# Fitting a helical minibinder to ferrous iron transport protein A

A surface that mixes charged side chains, hydrophobic ones and exposed backbone poses an awkward chemical problem. A binder has to cover the greasy parts without stripping water from polar groups and leaving them unpaired. This site on ferrous iron transport protein A from Chloroflexota is such a surface, with arginines, leucines and methionines on helices beside short strands and glycine-containing loops.

The target sequence: MPFEEIFPLVQAAAGQEVRLVDINGGRRLTHRLVEMGLTPGVRFRILQNSGGPLLLAISDARIALGRGMADQMNVTVD

The starting design, a 79-residue minibinder: SVKKLFEKMYDLVVEKGVKGGIPEKVTVKEWKKVIKKVLGEDLDIAENIFLNLILIKFGSLELLDEAQKVLDEVEAEDQ

Structure prediction before any mutation:
């Protein structure tokens, strides 16, 4: 029985705090996400997810993700 | 395509940036930085770079929503 529910970031609700579990994309996508500070284990909060780009808060930074990228990132509620 | 995305995003950023009080010279300077980063990138990575340019440099959630519409249009045309 799993101890954590893991789901695509694209499905996270505004206000949720999550932790990045893994990135299900290719090498170039992973490199870009890591450049933005999105490495497995990082914690961040969802500021907006209302059908357009997701807005995230990581430490003092705000990051935008298109829904396609967010669909390739797996998170768990932290 | 990335080329089509460049063209549409450039027009959007210049038009809305100038109307929002950002000098055209500043917009062109930032655009030149983006060109070098997106050459040779996949469409989804180029899209991400453009979205974060809009969020960080122009600070407009309304422009971000318009940018998403441009992304959707380019992706639909590539289908």

Every structure described here, and every rise or fall in binding, was a computed estimate rather than a measurement. Each trial applied one or more edits to the parent, meaning the best design up to that point.

The starting binder met the target mainly through helix 3. Its I45 lay against target R28 and R32, while its N48 touched M36 and M69 and hydrogen-bonded to R32 and the backbone of A64. Further along, binder L51 rested on P53, binder N52 also bonded to the A64 backbone, and binder L55 covered the strands. In the preceding loop, binder G40 and D42 made polar contacts with target R28, and from helix 4, binder Q68 reached P53.

## Where helix 3 meets the target's helices

Trial 1 combined D44E, L51F and Q68M, and it came out behind in the prediction. Binder D44 had only grazed target L29 and M69, while binder L51 and Q68 both leaned on target P53. The variant could not be placed reliably, so there were no new contacts to read. A phenyl ring may have crowded the proline, or the glutamine's amide may have been missed, but the edits could not be judged separately. The starting design remained the parent.

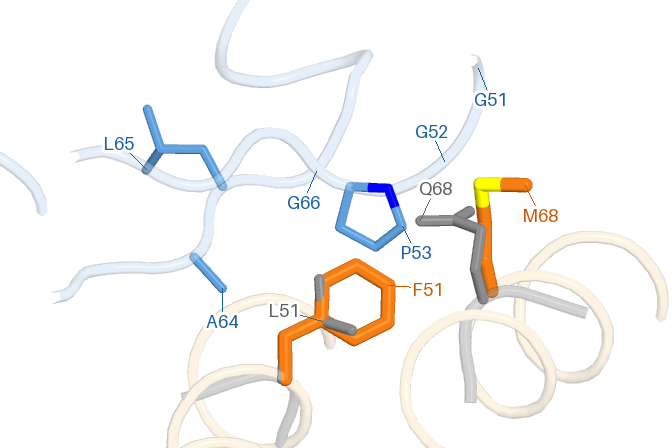
L51F and Q68M near target P53, A64 and L65, with old side chains in gray, new ones in orange and target residues in blue. Throughout, dashed lines are the polar contacts of just the one model drawn; a bond that most other predictions lack is treated as absent in the text.

With K3E, D44Y and I45F in trial 2, computed binding went up. Binder position 3, on helix 1, had no lasting contact before or after. The new Y44 lay against target L29, G68, M69 and Q72, a partly greasy, partly polar surface that plausibly suited a phenol ring better than a short carboxylate. F45 kept the contact with target R32, whose flat guanidinium group is a good partner for an aromatic ring, but gave up R28.

Elsewhere, binder L51 gained target L65, binder L61 gained target Q48, and binder Q68 gained target G52. Binder D42 lost its salt bridge to R28, and binder N48 lost M69. The tyrosine made the most new contacts, but that edit was never tested alone, so the gain could not be assigned to it. All three edits were carried forward.

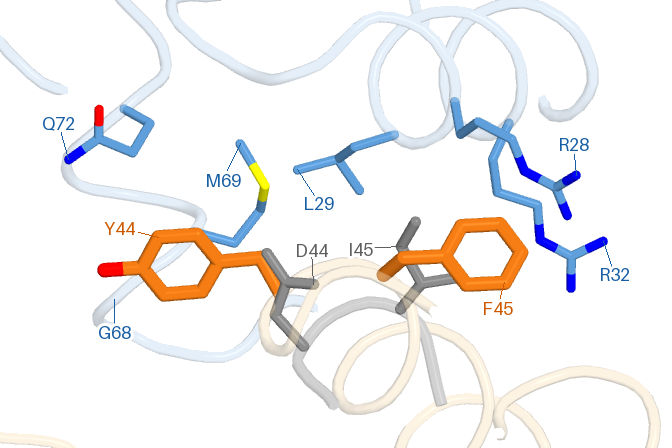
D44Y and I45F with target R28, L29, R32, G68, M69 and Q72.

Trial 3 made the single edit V2I and came out far behind. Binder V2, at the start of helix 1, had no consistent contact with the target, yet adding one carbon left the complex without a dependable model. The contacts did not explain this result.

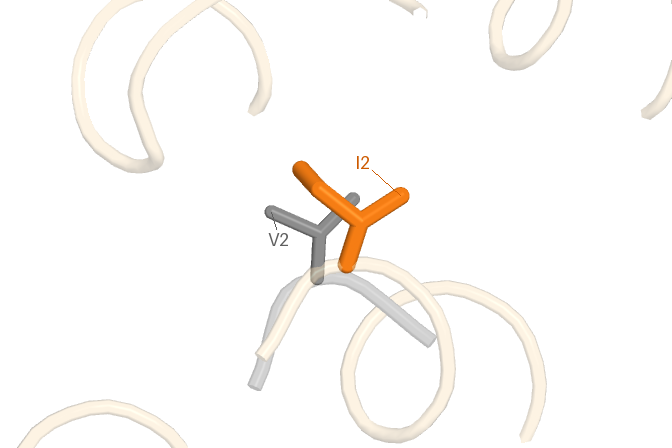
V2I on the binder, with no target residue near enough to be drawn.

In trial 4, N48R sent computed binding sharply down. In the parent, this helix 3 asparagine sat against target M36, and with arginine no trustworthy arrangement emerged. A long, positive side chain probably fitted poorly among the methionines and leucines there, especially with the like charge of target R32 nearby. The edit was dropped.

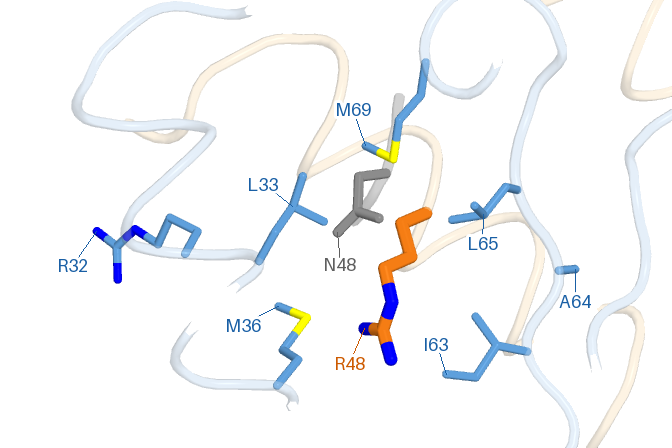
N48R among target R32, L33, M36, L65 and M69.

## The strands and the proline loop

Trial 5 introduced three tyrosines, F45Y, N52Y and Q68Y, and fell far behind in the prediction. In the parent, binder F45 lay on target R32 and binder N52 hydrogen-bonded to the A64 backbone. Binder Q68 nestled against target G52, P53 and R67 and bonded to the R67 backbone. The variant's position on the target was uncertain. Replacing two amides with bulky rings could have broken both backbone bonds, although no one edit could be blamed from this trial.

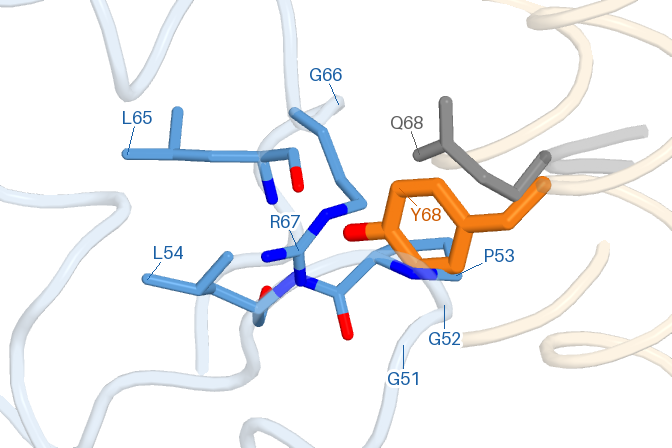
Q68Y, with the variant laid onto the parent's pose, beside target G52, P53, G66 and R67.

L51K, in trial 6, lowered computed binding by a large margin. The binder's leucine, midway along helix 3, had rested on target P53 and L65, and the lysine variant found no convincing fit. Neither of those side chains can compensate a charge, so the likely cost was taking an ammonium group out of water while losing a snug hydrophobic contact.

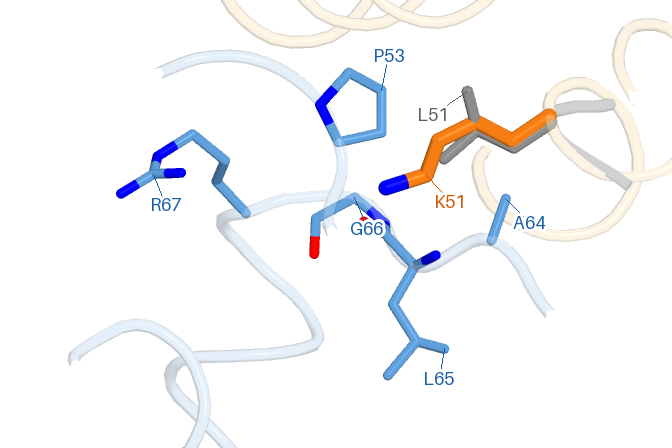
L51K, overlaid on the parent's pose, near target P53, A64 and L65.

Trial 7 brought together L51F, L55G and L61F, and the design came out far behind. All three leucines had touched the target: binder L51 at P53 and L65, binder L55 at the target's own L55, R62 and I63, and binder L61, on helix 4, at Q48. No reliable complex showed what replaced these contacts. Glycine would have removed the side chain covering the strands and may have loosened helix 3, while the phenylalanines demanded more room. Any of these could have contributed.

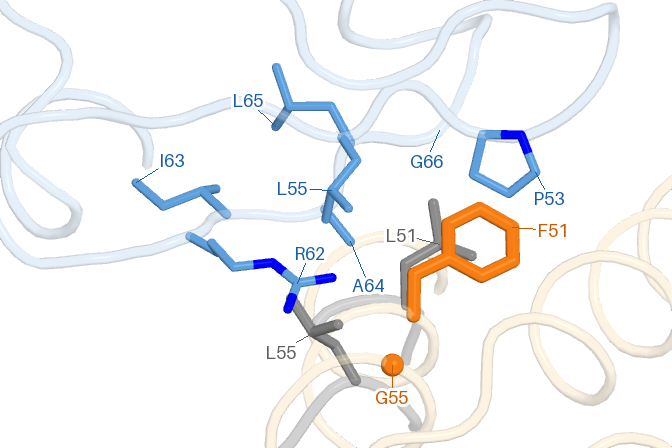
L51F and L55G facing target P53, L55, R62, I63, A64 and L65.

Trial 8 tested L55I alone, and computed binding dropped steeply. The parent's leucine reached across to target L55, R62 and I63, whereas the isoleucine variant could not be positioned with any certainty. The two side chains have the same size and similar hydrophobicity, which pointed to shape. Isoleucine branches next to the backbone, where the extra bulk may have hindered close approach to the strands.

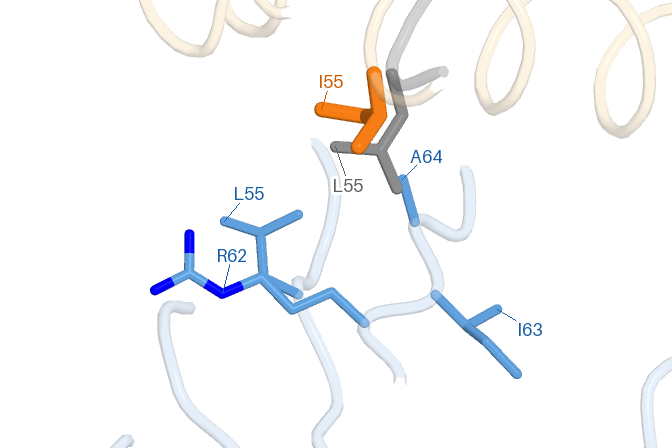
L55I opposite target L55, R62, I63 and A64.

In trial 9, L55V came out far behind in the prediction, again without a credible model of the complex. Valine shares isoleucine's early branch and is shorter, so it may have fallen short of target L55, R62 and I63. Glycine, isoleucine and valine all favor a helix less than leucine does, and none shares its shape, so either property could have mattered. Leucine stayed at binder position 55.

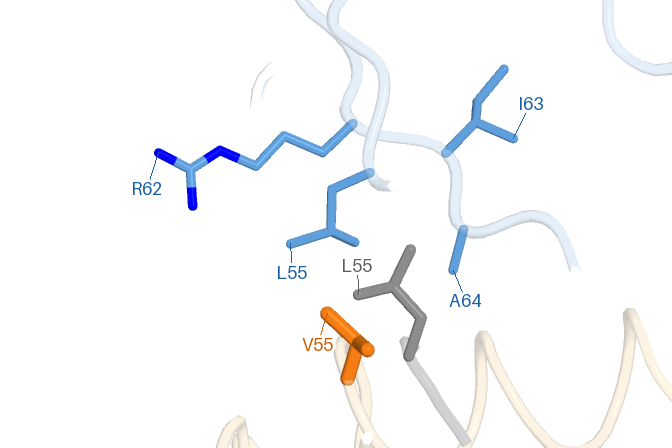
L55V with the target strand residues L55, R62, I63 and A64.

Trial 10 changed helix 4 with L64F, D65N and L71H, and computed binding went down a long way. Binder L64 had leaned on target P53. The other two positions were marginal, with binder D65 brushing Q48, G52 and P53, and binder L71 just reaching G66. The variant had no well-defined placement. A larger ring beside the proline was one possible cause, but the lost charge and the more polar residue at 71 could not be excluded.

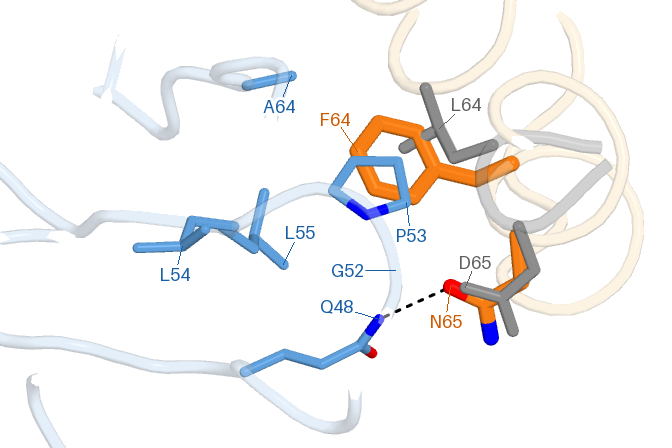
L64F and D65N near target Q48, G52, P53 and L55.

F45I, L51P and E75D made up trial 11, which finished far behind the parent in the prediction. Binder F45 had covered target R32, binder L51 had covered P53 and L65, and binder E75, on helix 4, had only skimmed G68. The new contacts could not be established. Proline was the natural suspect, since it lacks the backbone NH needed in the middle of a helix, but the ring at 45 was removed at the same time. The parent was still the design from trial 2.

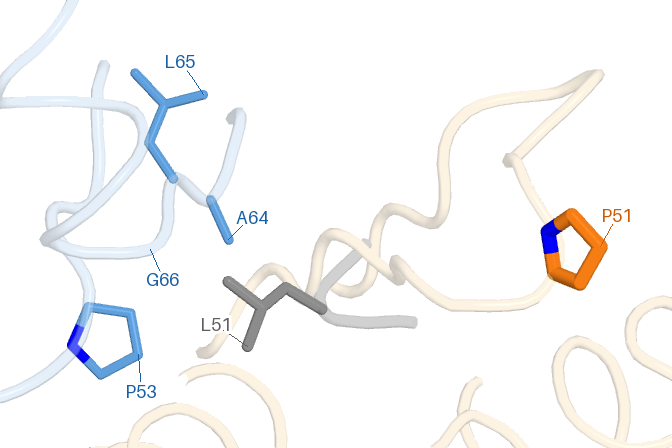
L51P, superimposed on the parent's pose, with target P53, A64, L65 and G66.

## Helix 2 and the methionine patch

Trial 12, T27I, came out ahead in the prediction. This binder position lies on helix 2, and neither threonine nor isoleucine held a contact with the target. At the interface, binder L61 lost its contact with target Q48, which hardly accounted for a gain. Isoleucine may have suited the binder's own fold better, though that was conjecture. The edit joined the parent.

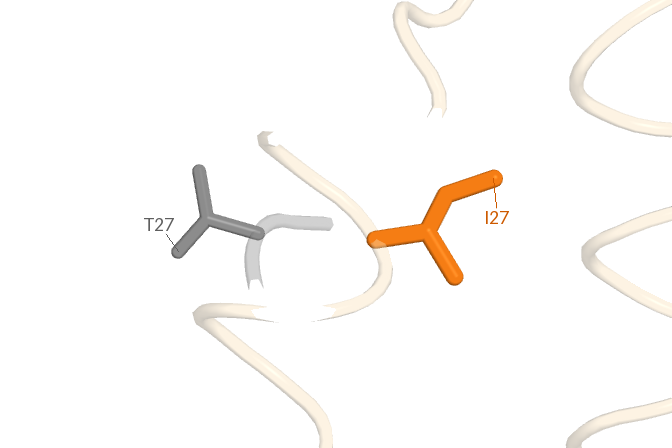
T27I, with the old binder laid onto the new pose and no target residue close enough to show.

In trial 13, N48I raised computed binding by a large margin. In this parent, the binder's asparagine made only glancing contact with target L33, M36, A64 and L65, without the hydrogen bonds it had in the starting design. Isoleucine settled against target M36, L65 and M69. Around it, binder D42 gained target L29 and binder L51 gained A64, while binder L55 lost I63 and A64.

The likely reason was that an amide in a hydrophobic patch pays to shed its water and recovers little unless it finds partners. Isoleucine carries no such cost, and flexible methionines can mold around it. The same reading fitted the large predicted loss with arginine at this position. N48I was carried forward.

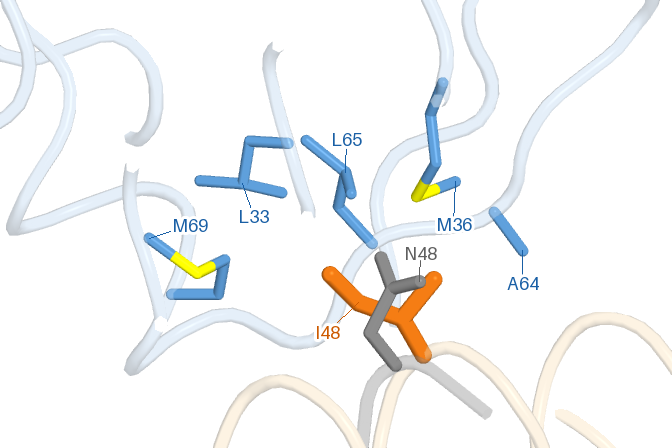
N48I amid target L33, M36, A64, L65 and M69.

## The flanks of the site

Trial 14 tried Q68Y by itself, and it came out far behind. Binder Q68 had fitted against target G52, P53 and R67 while hydrogen-bonding to the R67 backbone, and the tyrosine variant gave no secure binding geometry. A rigid ring with a more distant hydroxyl probably could not reproduce that bond. This edit, also present in trial 5, was therefore enough to cause a large predicted loss, at least in this parent.

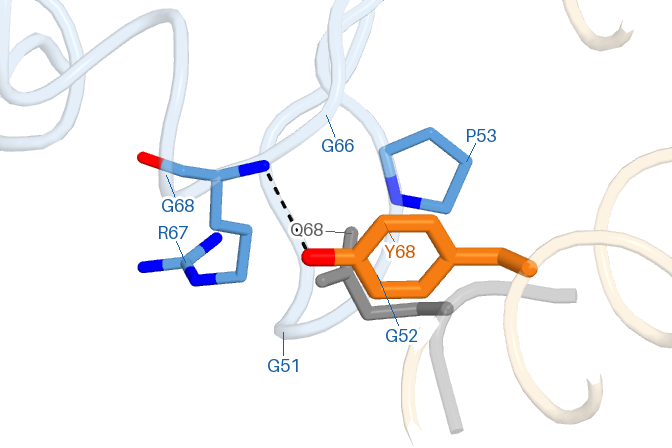
Q68Y alongside target G51, G52, P53, G66, R67 and G68.

With E41W, F45Q and Q68I in trial 15, computed binding fell heavily. In the parent, binder E41, in the loop before helix 3, formed a salt bridge with target R32, and binder F45 lay against the same arginine. The edits removed both the charge and the phenyl ring, along with the amide that bonded to the target R67 backbone. The resulting complex was too uncertain to interpret, and the loss could not be divided among the three.

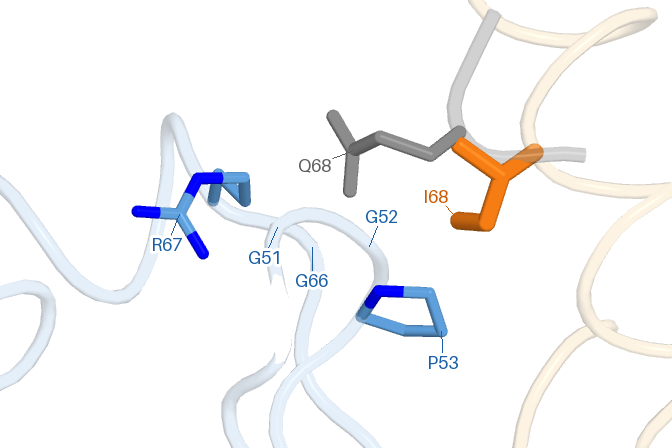
Q68I next to target G52, P53, G66 and R67.

Trial 16, L71F, came out behind in the prediction. The leucine on binder helix 4 had made faint contact with target G66, and the larger phenylalanine kept no regular contact at all. Binder L51 also lost target A64, and binder Q68 lost target G52. The ring may have shifted how helices 3 and 4 sat on the target, and it was not kept.

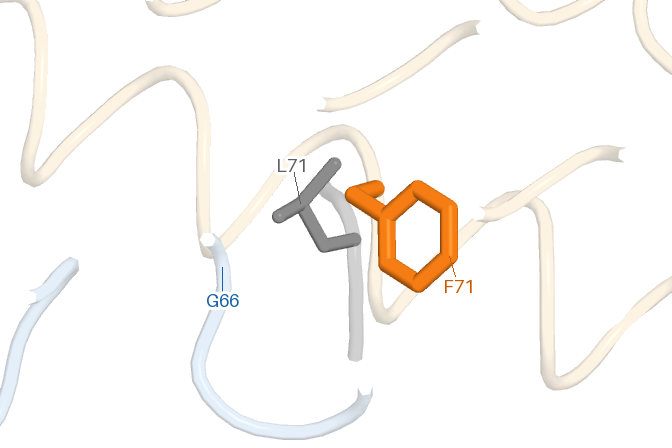
L71F with target G66.

With E41S in trial 17, computed binding went down. The binder's glutamate had paired with target R32, whereas the short, neutral serine had no stable partner on the target. Binder I48 picked up target L33 and binder L55 regained I63, but binder D42 lost L29. The added hydrophobic contacts apparently did not make up the difference, which suggested that the salt bridge was worth having.

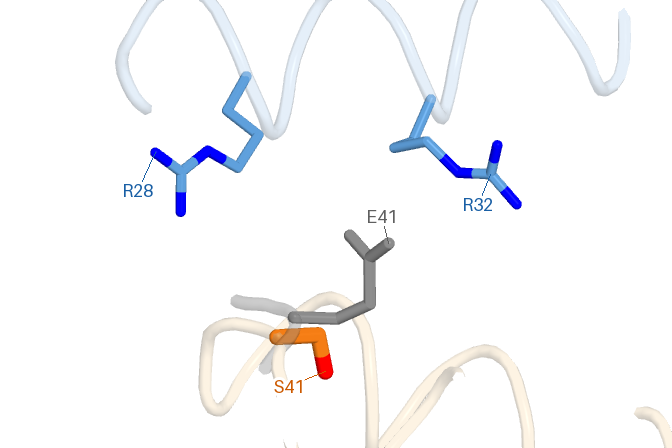
E41S near target R28 and R32.

In trial 18, Y44W put the design behind its parent in the prediction. The binder's tryptophan touched the same target residues as the tyrosine, namely L29, G68, M69 and Q72, while binder D42 lost its contact with L29. The bigger ring thus reached nothing new and may have nudged the neighboring loop, although the contacts offered only a partial explanation. Tyrosine was retained.

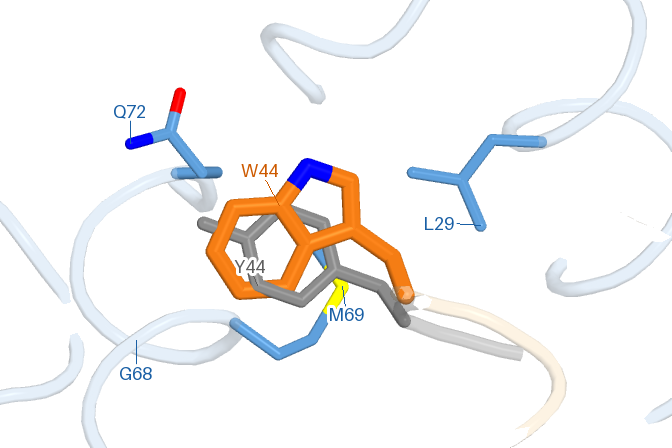
Y44W against target L29, G68, M69 and Q72.

## The interface as a whole

The best design overall was the one from trial 13, carrying K3E, T27I, D44Y, I45F and N48I. It came out far ahead of the start in the prediction, and its interface was modelled with confidence.

Its sequence: SVEKLFEKMYDLVVEKGVKGGIPEKVIVKEWKKVIKKVLGEDLYFAEIIFLNLILIKFGSLELLDEAQKVLDEVEAEDQ

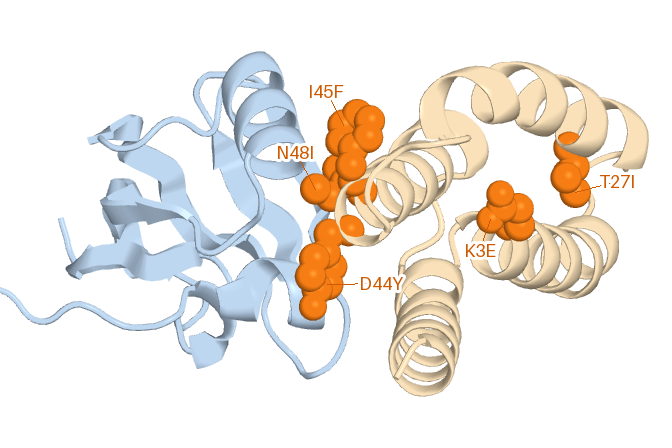
The whole final complex, with the target in pale blue, the binder in pale orange and the side chains that differ from the start as orange spheres.

The predictions favored a hydrophobic face on binder helix 3, closely matched in shape to the target. The clearest evidence was for isoleucine at 48, against target M36, L65 and M69. Leucine was preferred at 51, over target P53, A64 and L65, and at 55, against the target's L55. Tyrosine at 44 covered target L29, G68, M69 and Q72, and phenylalanine at 45 lay on R32, although those two rings arrived together and their shares of the gain were not separated.

Around that face, the favored design gave its polar groups specific partners. Binder E41 paired with target R32, the backbone of binder G40 bonded to R28, and the amides of binder N52 and Q68 bonded to the target backbone at A64 and R67. Single edits supported the glutamate at 41 and the glutamine at 68, while the case for N52 rested mainly on its modelled contacts.

The predictions disfavored positive charge at binder positions 48 and 51, β-branched residues at 55, serine at 41, and bulkier aromatic replacements at 44, 68 and 71. Added hydrophobicity paid off where the target offered a matching patch, and extra size alone did not. Edits at positions 2 and 27 moved computed binding in opposite directions although neither position was seen to hold a target contact, so even remote changes could not be assumed neutral.